Shaping a minibinder against the ribonuclease P protein

A tyrosine stands on a helix of our target, the ribonuclease P protein component from Actinomycetota, offering a broad aromatic ring tipped with a hydroxyl. The site around it takes in nonpolar strand residues, serines, and several lysines and arginines.

The target sequence: MQKILRLTKKSDFQETYHKGMASKNKFMVLIALKKENSGKTRVGYSLSKRLGTAVERNRTKRLLREVFKSKETKVKRGYDILIVARLPIKGKSFVETRDALVDVLKRAGLEEI

The starting binder, a 79-residue miniprotein: MSTKEEVRAVFDSLMSIFEDALERMKSMSPEERKALLAEVEKAKDESKRLAKKLLGDKSDRAAVFDEIMDTRYDNLAED

Predicted structure:
């Protein structure tokens, strides 16, 4: 089980957006910034009110976090990652969300296996 | 340079506006908060327009700018 931390500081969020490499699919944009001298990966999430009610948005955020924690999803260490949800992710199942996240991780070169 | 630096300036300026608003609202009446949030929303919309102009209508980075700023404004307004 990989340890994925939360990306919460505003300055780290800004740096990731400005310096990171973007990859996308239909469901999300992933921005990743390699952090020298870090063996940990941190993930921040951006989910707009357009994705639904607070309950629906929290469900989507929870699903994304569960995929990152899953043994089936191996993510390279040492990155700050910003996940920006796009409207089509609204209401998707765990499997659909997992497939979307795995796909964008592959496009970003962040999948370790 | 210069497109990335310009977008950074727009992004960082709006983030600062959000932070200043959050602090200022602590000492405001509900009516004053509503007025401030309206001003911040206008600044957000203008900043999104400028970022799109600089990055291109279909840019991934413009889409990310929009989603980030909408989310931050929504969180500010819900308080």
């Amino acid at each position: 089980m990989q340890k994925i931390l939360r990306l919460t500081k505003k300055s780290d969020f800004q740096e990731t957006y400005h310096k990171g490499m973007a990859s996308k699919n239909k469901f999300m944009v992933l921005i990743a910034l390699k952090k020298e001298n870090s063996g940990k990966t941190r993930v921040g999430y951006s989910l707009s009110k357009r994705l639904g009610t607070a309950v629906e948005r929290n469900r989507t955020k929870r699903l994304l976090r569960e995929v990152f924690k899953s043994k089936e999803t191996k993510v390279k260490r040492g990155y700050d990652i910003l996940i920006v949800a796009r409207l089509p992710i609204k209401g998707k199942s765990f499997v659909e969300t997992r497939d979307a996240l795995v796909d964008v991780l592959k496009r970003a070169g962040l999948e370790e296996i | 340079m210069s497109t990335k630096e310009e977008v950074r300036a727009v992004f960082d300026s709006l983030m600062s506006i959000f932070e200043d608003a959050l602090e200022r609202m602590k000492s405001m009446s509900p009516e004053e908060r509503k007025a401030l949030l309206a001003e911040v929303e206008k600044a957000k919309d203008e900043s999104k327009r400028l970022a799109k102009k600089l990055l291109g209508d279909k840019s991934d980075r413009a889409a990310v700018f929009d989603e980030i700023m909408d989310t931050r404004y929504d969180n500010l307004a819900e308080d």

Every structure here was modelled, and every verdict on binding is a prediction drawn from those models rather than a measurement. The starting binder had no reliable placement on the target. Each trial made one substitution in the best design so far and was compared with that design.

The first trial put methionine in place of Arg61, in the binder's third helix, and predicted affinity stayed about the same. A positive side chain became a neutral, flexible one, but neither version settled into a trustworthy pose, so there were no contacts to compare. The starting design was retained.

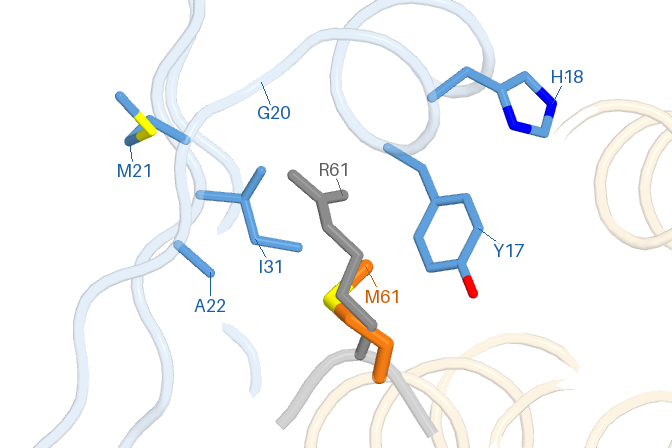
Methionine in place of binder Arg61 near target Tyr17, His18 and Gly20, with the old side chain gray, the new one orange and target residues blue. These views use one predicted model apiece and draw its polar contacts as dashes; the text counts only contacts that most of the models share.

Aspartate in place of Val64, on the same helix, was predicted to be harmful. Aspartate adds a charge and generally suits helices poorly, though with the binder still unplaced, the cause remained open. Valine stayed.

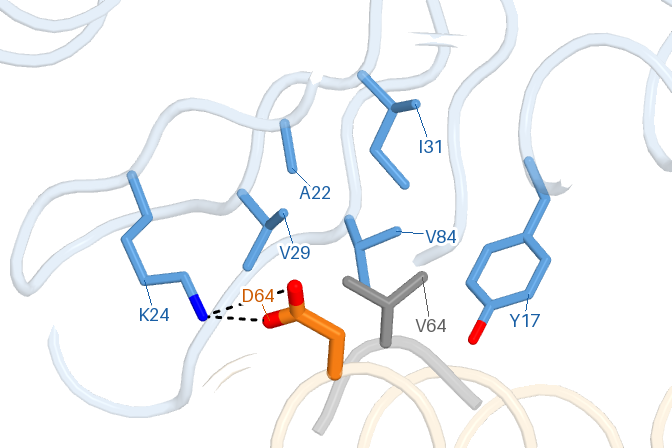
Aspartate in place of binder Val64, with target Tyr17, Val29 and Ile31.

Next came phenylalanine in place of Glu67, which brought no real change in predicted affinity. Trading an acid for an aromatic ring on the third helix left the pose uncertain, and the substitution was set aside.

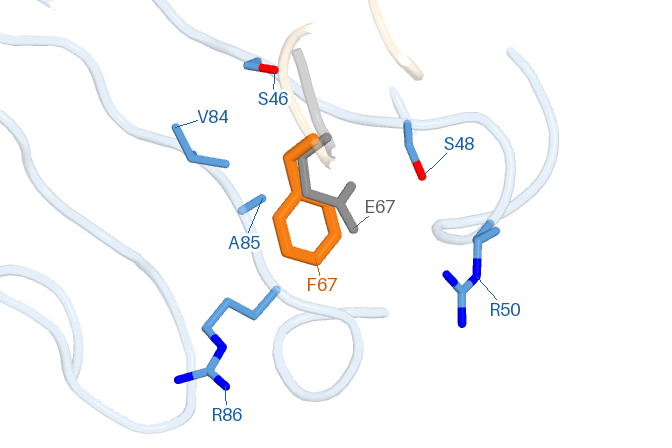
Phenylalanine in place of binder Glu67, with target Ser46, Val84 and Arg86.

With histidine in place of Phe65, predicted affinity was lower. This third-helix ring became smaller and more polar, but neither model was dependable enough to tie the loss to a contact. Phenylalanine was kept.

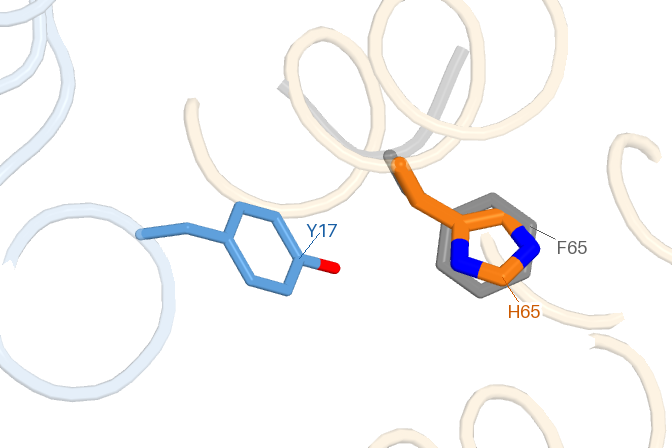
Histidine in place of binder Phe65 near target Tyr17, with the old binder laid onto the new pose.

Leucine in place of Glu78, in the binder's C-terminal loop, gave a large predicted gain. The binder now took up a well-defined pose, in which Leu78 lay against target Lys49 and hydrogen-bonded to it through its own backbone. An acid might seem the natural partner for lysine, but lysine also has a long hydrocarbon stem, and leucine probably made use of it. This became the best design so far.

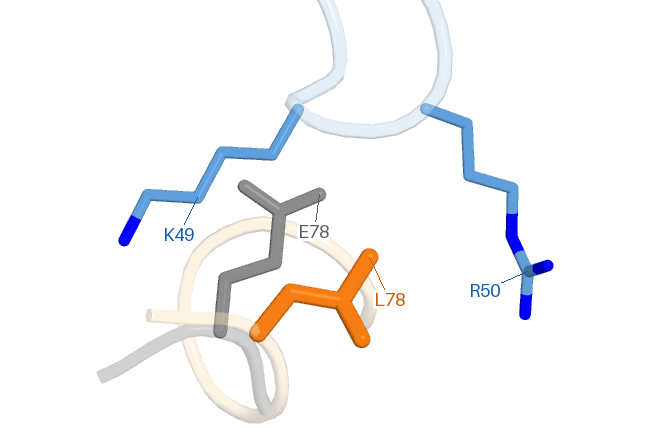
Leucine in place of binder Glu78 near target Lys49 and Arg50, with the old binder laid onto the new pose.

Leucine in place of Asp79, the binder's terminal residue, was predicted to destabilize the complex severely. The aspartate had only grazed target Lys49, yet without it the pose became unreliable again. So faint a contact hardly explained the result, although attraction to the positive patch nearby may have mattered. Asp79 stayed.

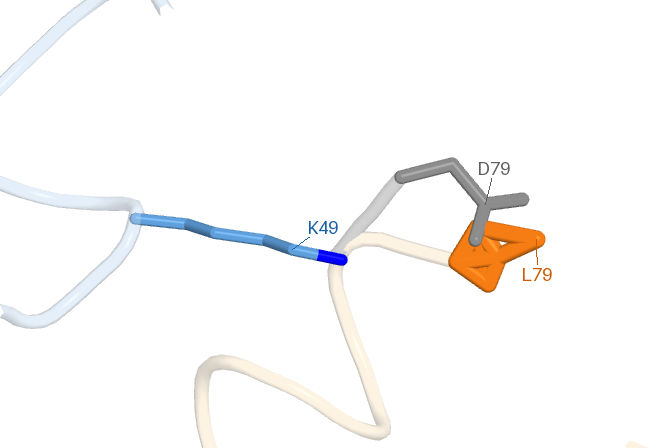
Leucine in place of binder Asp79 near target Lys49, with the variant laid onto the earlier design's pose.

Aspartate in place of Glu67 produced a predicted loss. Glutamate had rested against target Val29, Val84 and Arg86 while forming a salt bridge with that arginine. Aspartate, one carbon shorter, kept the bridge and the Val29 contact but gave up the other packing, and binder Asp60 slipped off target Ala22. The reduced packing may have been the cost in this design, and glutamate was retained.

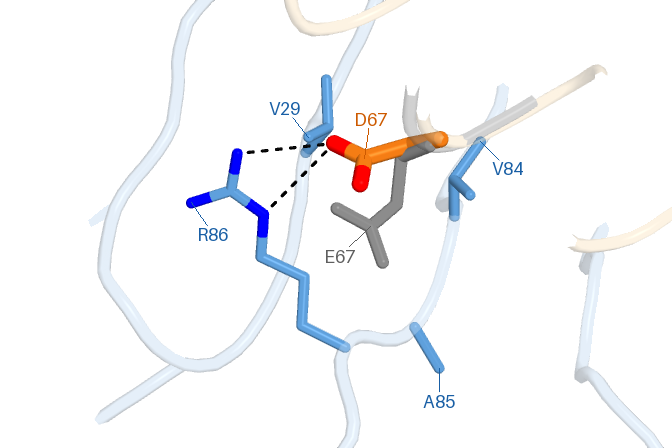
Aspartate in place of binder Glu67, with target Val29, Val84 and Arg86.

Alanine in place of Val64 was predicted to be helpful. Valine had touched target Tyr17, Val29 and Ile31, whereas alanine reached only Tyr17 and Ile31. Meanwhile, the backbone of binder Arg61 gained a hydrogen bond to Tyr17. A small nonpolar side chain that favors helices may have let the third helix seat better on this hydrophobic patch, which would also fit the poor showing of aspartate. Ala64 was carried forward.

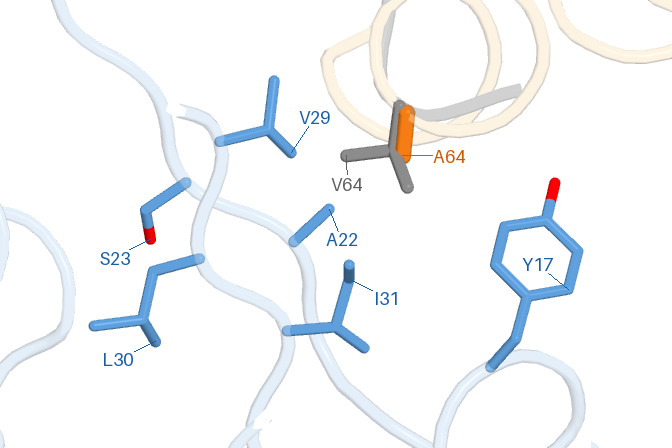
Alanine in place of binder Val64, with target Tyr17, Val29 and Ile31.

Glutamine in place of Lys4, in the binder's first helix, left predicted affinity essentially unchanged. Lysine had just brushed target His18, and glutamine's amide formed a hydrogen bond to that residue's backbone. Such a bond may do little more than replace one to water. Lys4 remained.

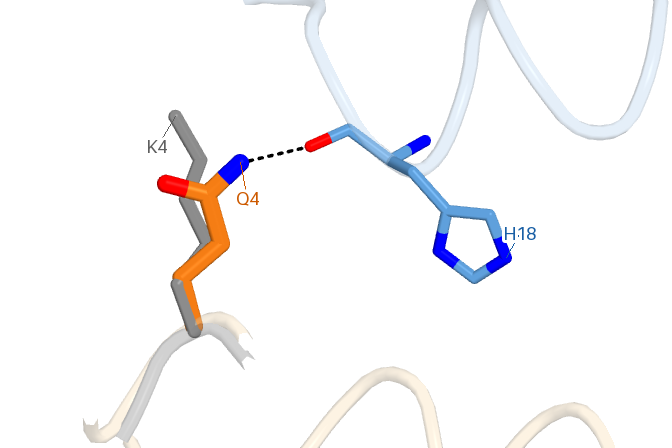
Glutamine in place of binder Lys4, with target His18.

For lysine in place of Arg61, predicted affinity was higher. Arginine had hydrogen-bonded to the backbone of target Tyr17 and Gly20, and its own backbone had bonded to Tyr17. Lysine preserved all of this, added a bond to the backbone of His18, and packed against Tyr17. Its compact ammonium tip seems to have suited the carbonyls where this target helix ends. The variant became the best design so far.

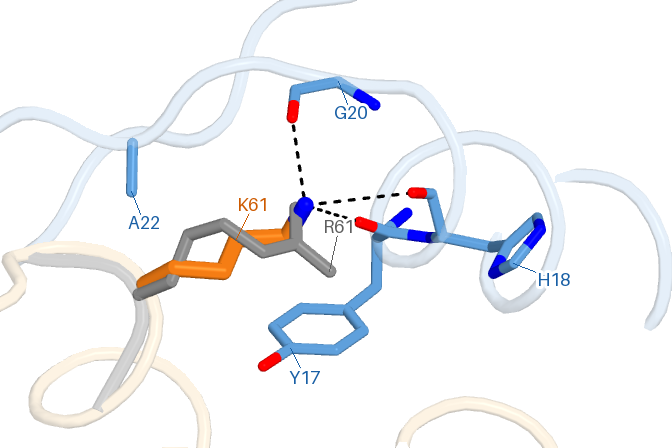
Lysine in place of binder Arg61, with target Tyr17, His18 and Gly20.

Glutamine in place of Lys4, tried now alongside Lys61, was predicted to be harmless but no help. A passing touch on target His18 again became a hydrogen bond to its backbone, and again the substitution was not adopted.

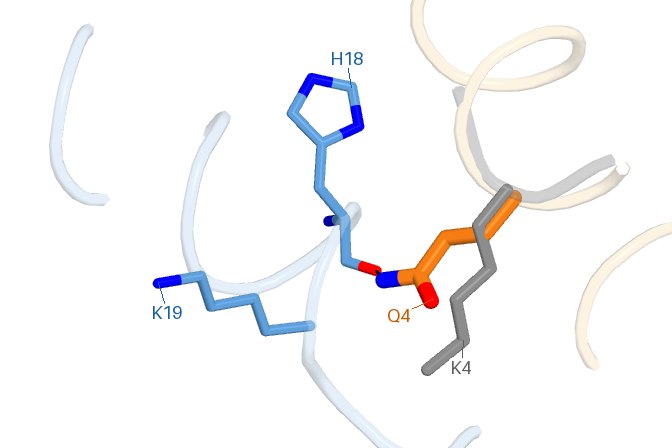
Glutamine in place of binder Lys4, with target His18 and Lys19.

Tyrosine in place of Lys61 brought a large predicted loss. The ring packed against target Tyr17, Gly20 and Ala22, and both the bond to Gly20 and the binder's backbone bond to Tyr17 survived. However, the bonds to the backbone of Tyr17 and His18 disappeared, and binder Thr71 lost touch with target Ser46. Added packing apparently could not replace a positive tip serving several carbonyls. Lysine stayed.

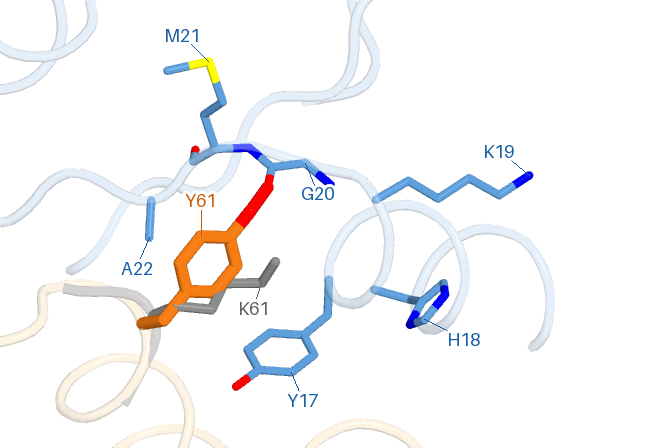
Tyrosine in place of binder Lys61, with target Tyr17, His18, Gly20 and Ala22.

Aspartate in place of Glu67, now in the design carrying Ala64 and Lys61, made little difference to predicted affinity. It held the salt bridge and packed against both target Val29 and Arg86, losing only Val84. The cost of shortening this acid thus appeared to depend on the surrounding design. Glutamate was kept.

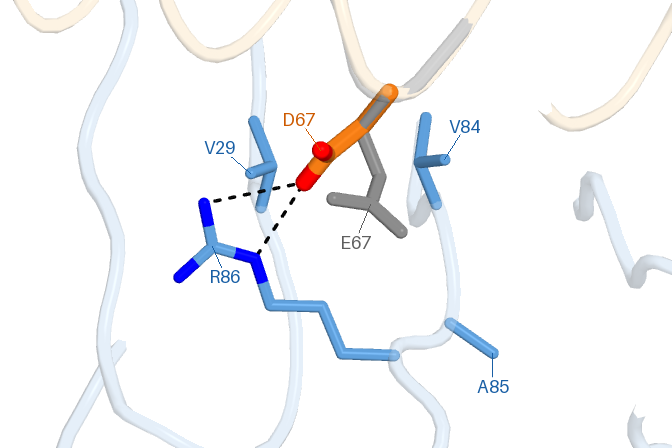
Aspartate in place of binder Glu67, with target Val29, Val84 and Arg86.

Leucine in place of Asp79 was predicted to be harmful in this design too, though less severely. The pose held, and leucine skimmed target Lys49 much as aspartate had. The contacts offered no explanation, but both results were consistent with a benefit from negative charge here. Asp79 remained.

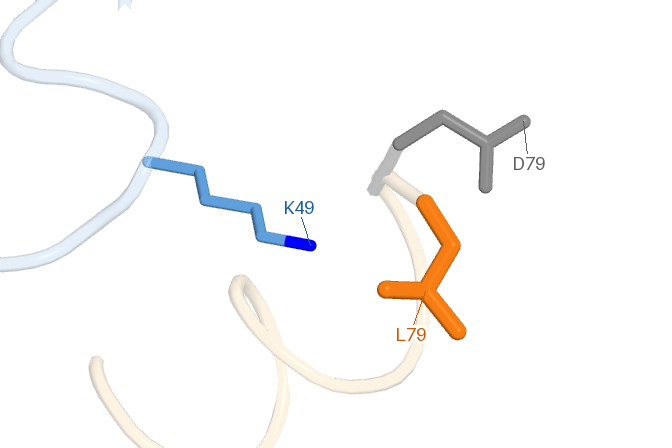
Leucine in place of binder Asp79, with target Lys49.

With lysine in place of Asp74, late in the third helix, predicted affinity was far lower. Aspartate had hydrogen-bonded to target Ser48 and formed a salt bridge with Arg50. Lysine still lay against Arg50 but made neither bond. Binder Glu67 also parted from target Val29, and binder Thr71 from Ser46 and Leu47. Setting like charges together probably loosened this stretch of the interface, and aspartate was retained.

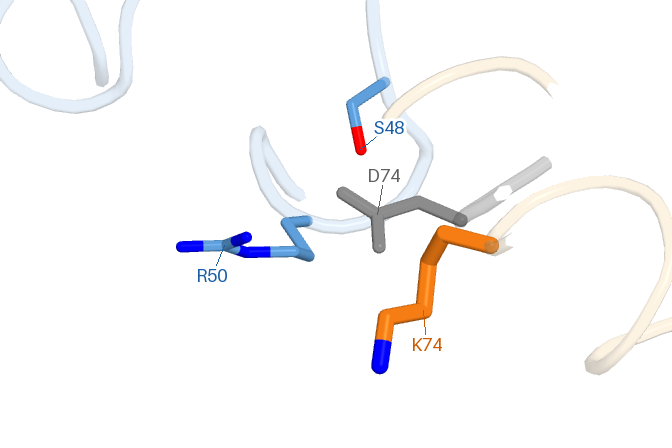
Lysine in place of binder Asp74, with target Ser48 and Arg50.

Glutamate in place of Asn75, the next residue along, was predicted to destabilize the complex greatly. Asparagine had hydrogen-bonded to the backbone of target Leu47 and Lys49, packed on Ser48, and bonded to Lys49 through its own backbone. Glutamate made no lasting contact. The rest of the helix rearranged: binder Glu67 switched its salt bridge from target Arg86 to Arg50 and left Val29, which binder Ala64 now touched, while target Lys24 lost binder Ala63 and gained a backbone bond from binder Asp60. An amide can both donate and accept hydrogen bonds, and the longer carboxylate, which only accepts, probably could not hold this loop. Asn75 stayed.

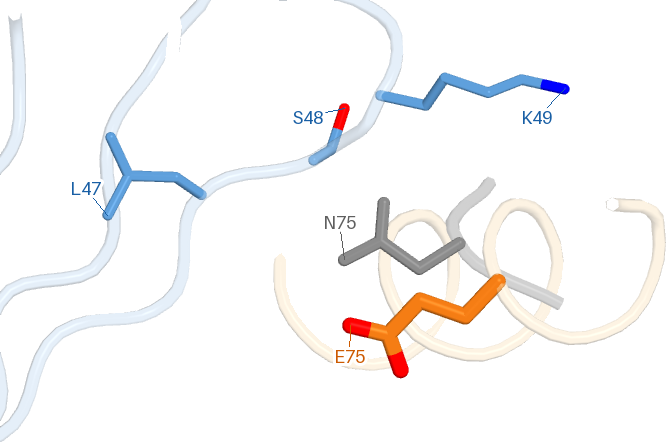
Glutamate in place of binder Asn75, with target Leu47, Ser48 and Lys49.

Glutamine in place of Leu78 led to a steep predicted loss. Leucine by now packed against both target Lys49 and Arg50. Glutamine kept only the packing on Lys49, dropping the backbone hydrogen bond, and binder Asn75 came away from target Ser48. Since glutamate had also fared poorly here, the position seemed to call for a hydrophobic side chain. Leucine was kept.

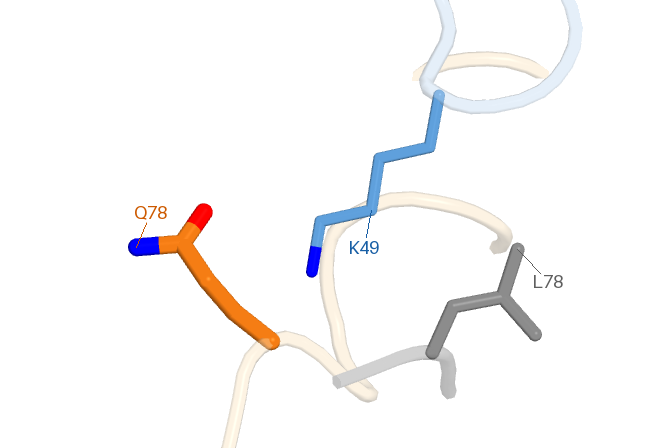
Glutamine in place of binder Leu78 near target Lys49, with the old binder laid onto the new pose.

The best design overall carried lysine in place of Arg61, alanine in place of Val64 and leucine in place of Glu78. Its predicted affinity was far higher than that of the start, and its interface was modelled with confidence.

The final sequence: MSTKEEVRAVFDSLMSIFEDALERMKSMSPEERKALLAEVEKAKDESKRLAKKLLGDKSDKAAAFDEIMDTRYDNLALD

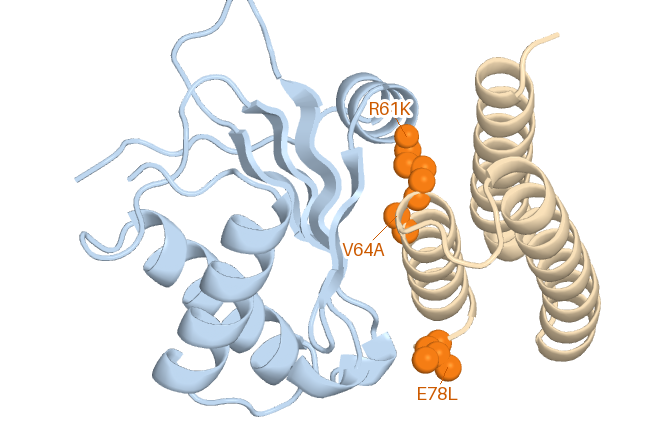
The whole final complex, with the target pale blue, the binder pale orange and the side chains that differ from the start as orange spheres.

So what does this target want? The predictions favor a helix running from Tyr17 to the loop spanning Leu47 to Arg50. Around target Tyr17, they favor lysine at binder position 61 to reach the backbone carbonyls, small nonpolar alanine at 64, and hydrophobic cover from binder Phe11, Phe65 and Ile68. At the loop, they favor aspartate at binder position 74 for target Ser48 and Arg50, asparagine at 75 for the backbone, and leucine at 78 against the stems of Lys49 and Arg50, followed by an acidic residue at 79.

Between those anchors, binder Thr71 packed along target Ser46 to Ser48, and an acid at binder position 67 paired with target Arg86, glutamate being the safer length. Binder Glu19 and Asp60 formed salt bridges with target Lys10 and Lys24, though neither was varied.

The predictions argue against tyrosine at binder position 61, aspartate at 64, histidine at 65, lysine at 74, glutamate at 75, glutamate or glutamine at 78, and leucine at 79. Although the site is rich in positive charge, the models favor placing acids selectively, with a neutral amide where the target offers backbone and a hydrophobic side chain where it offers hydrocarbon.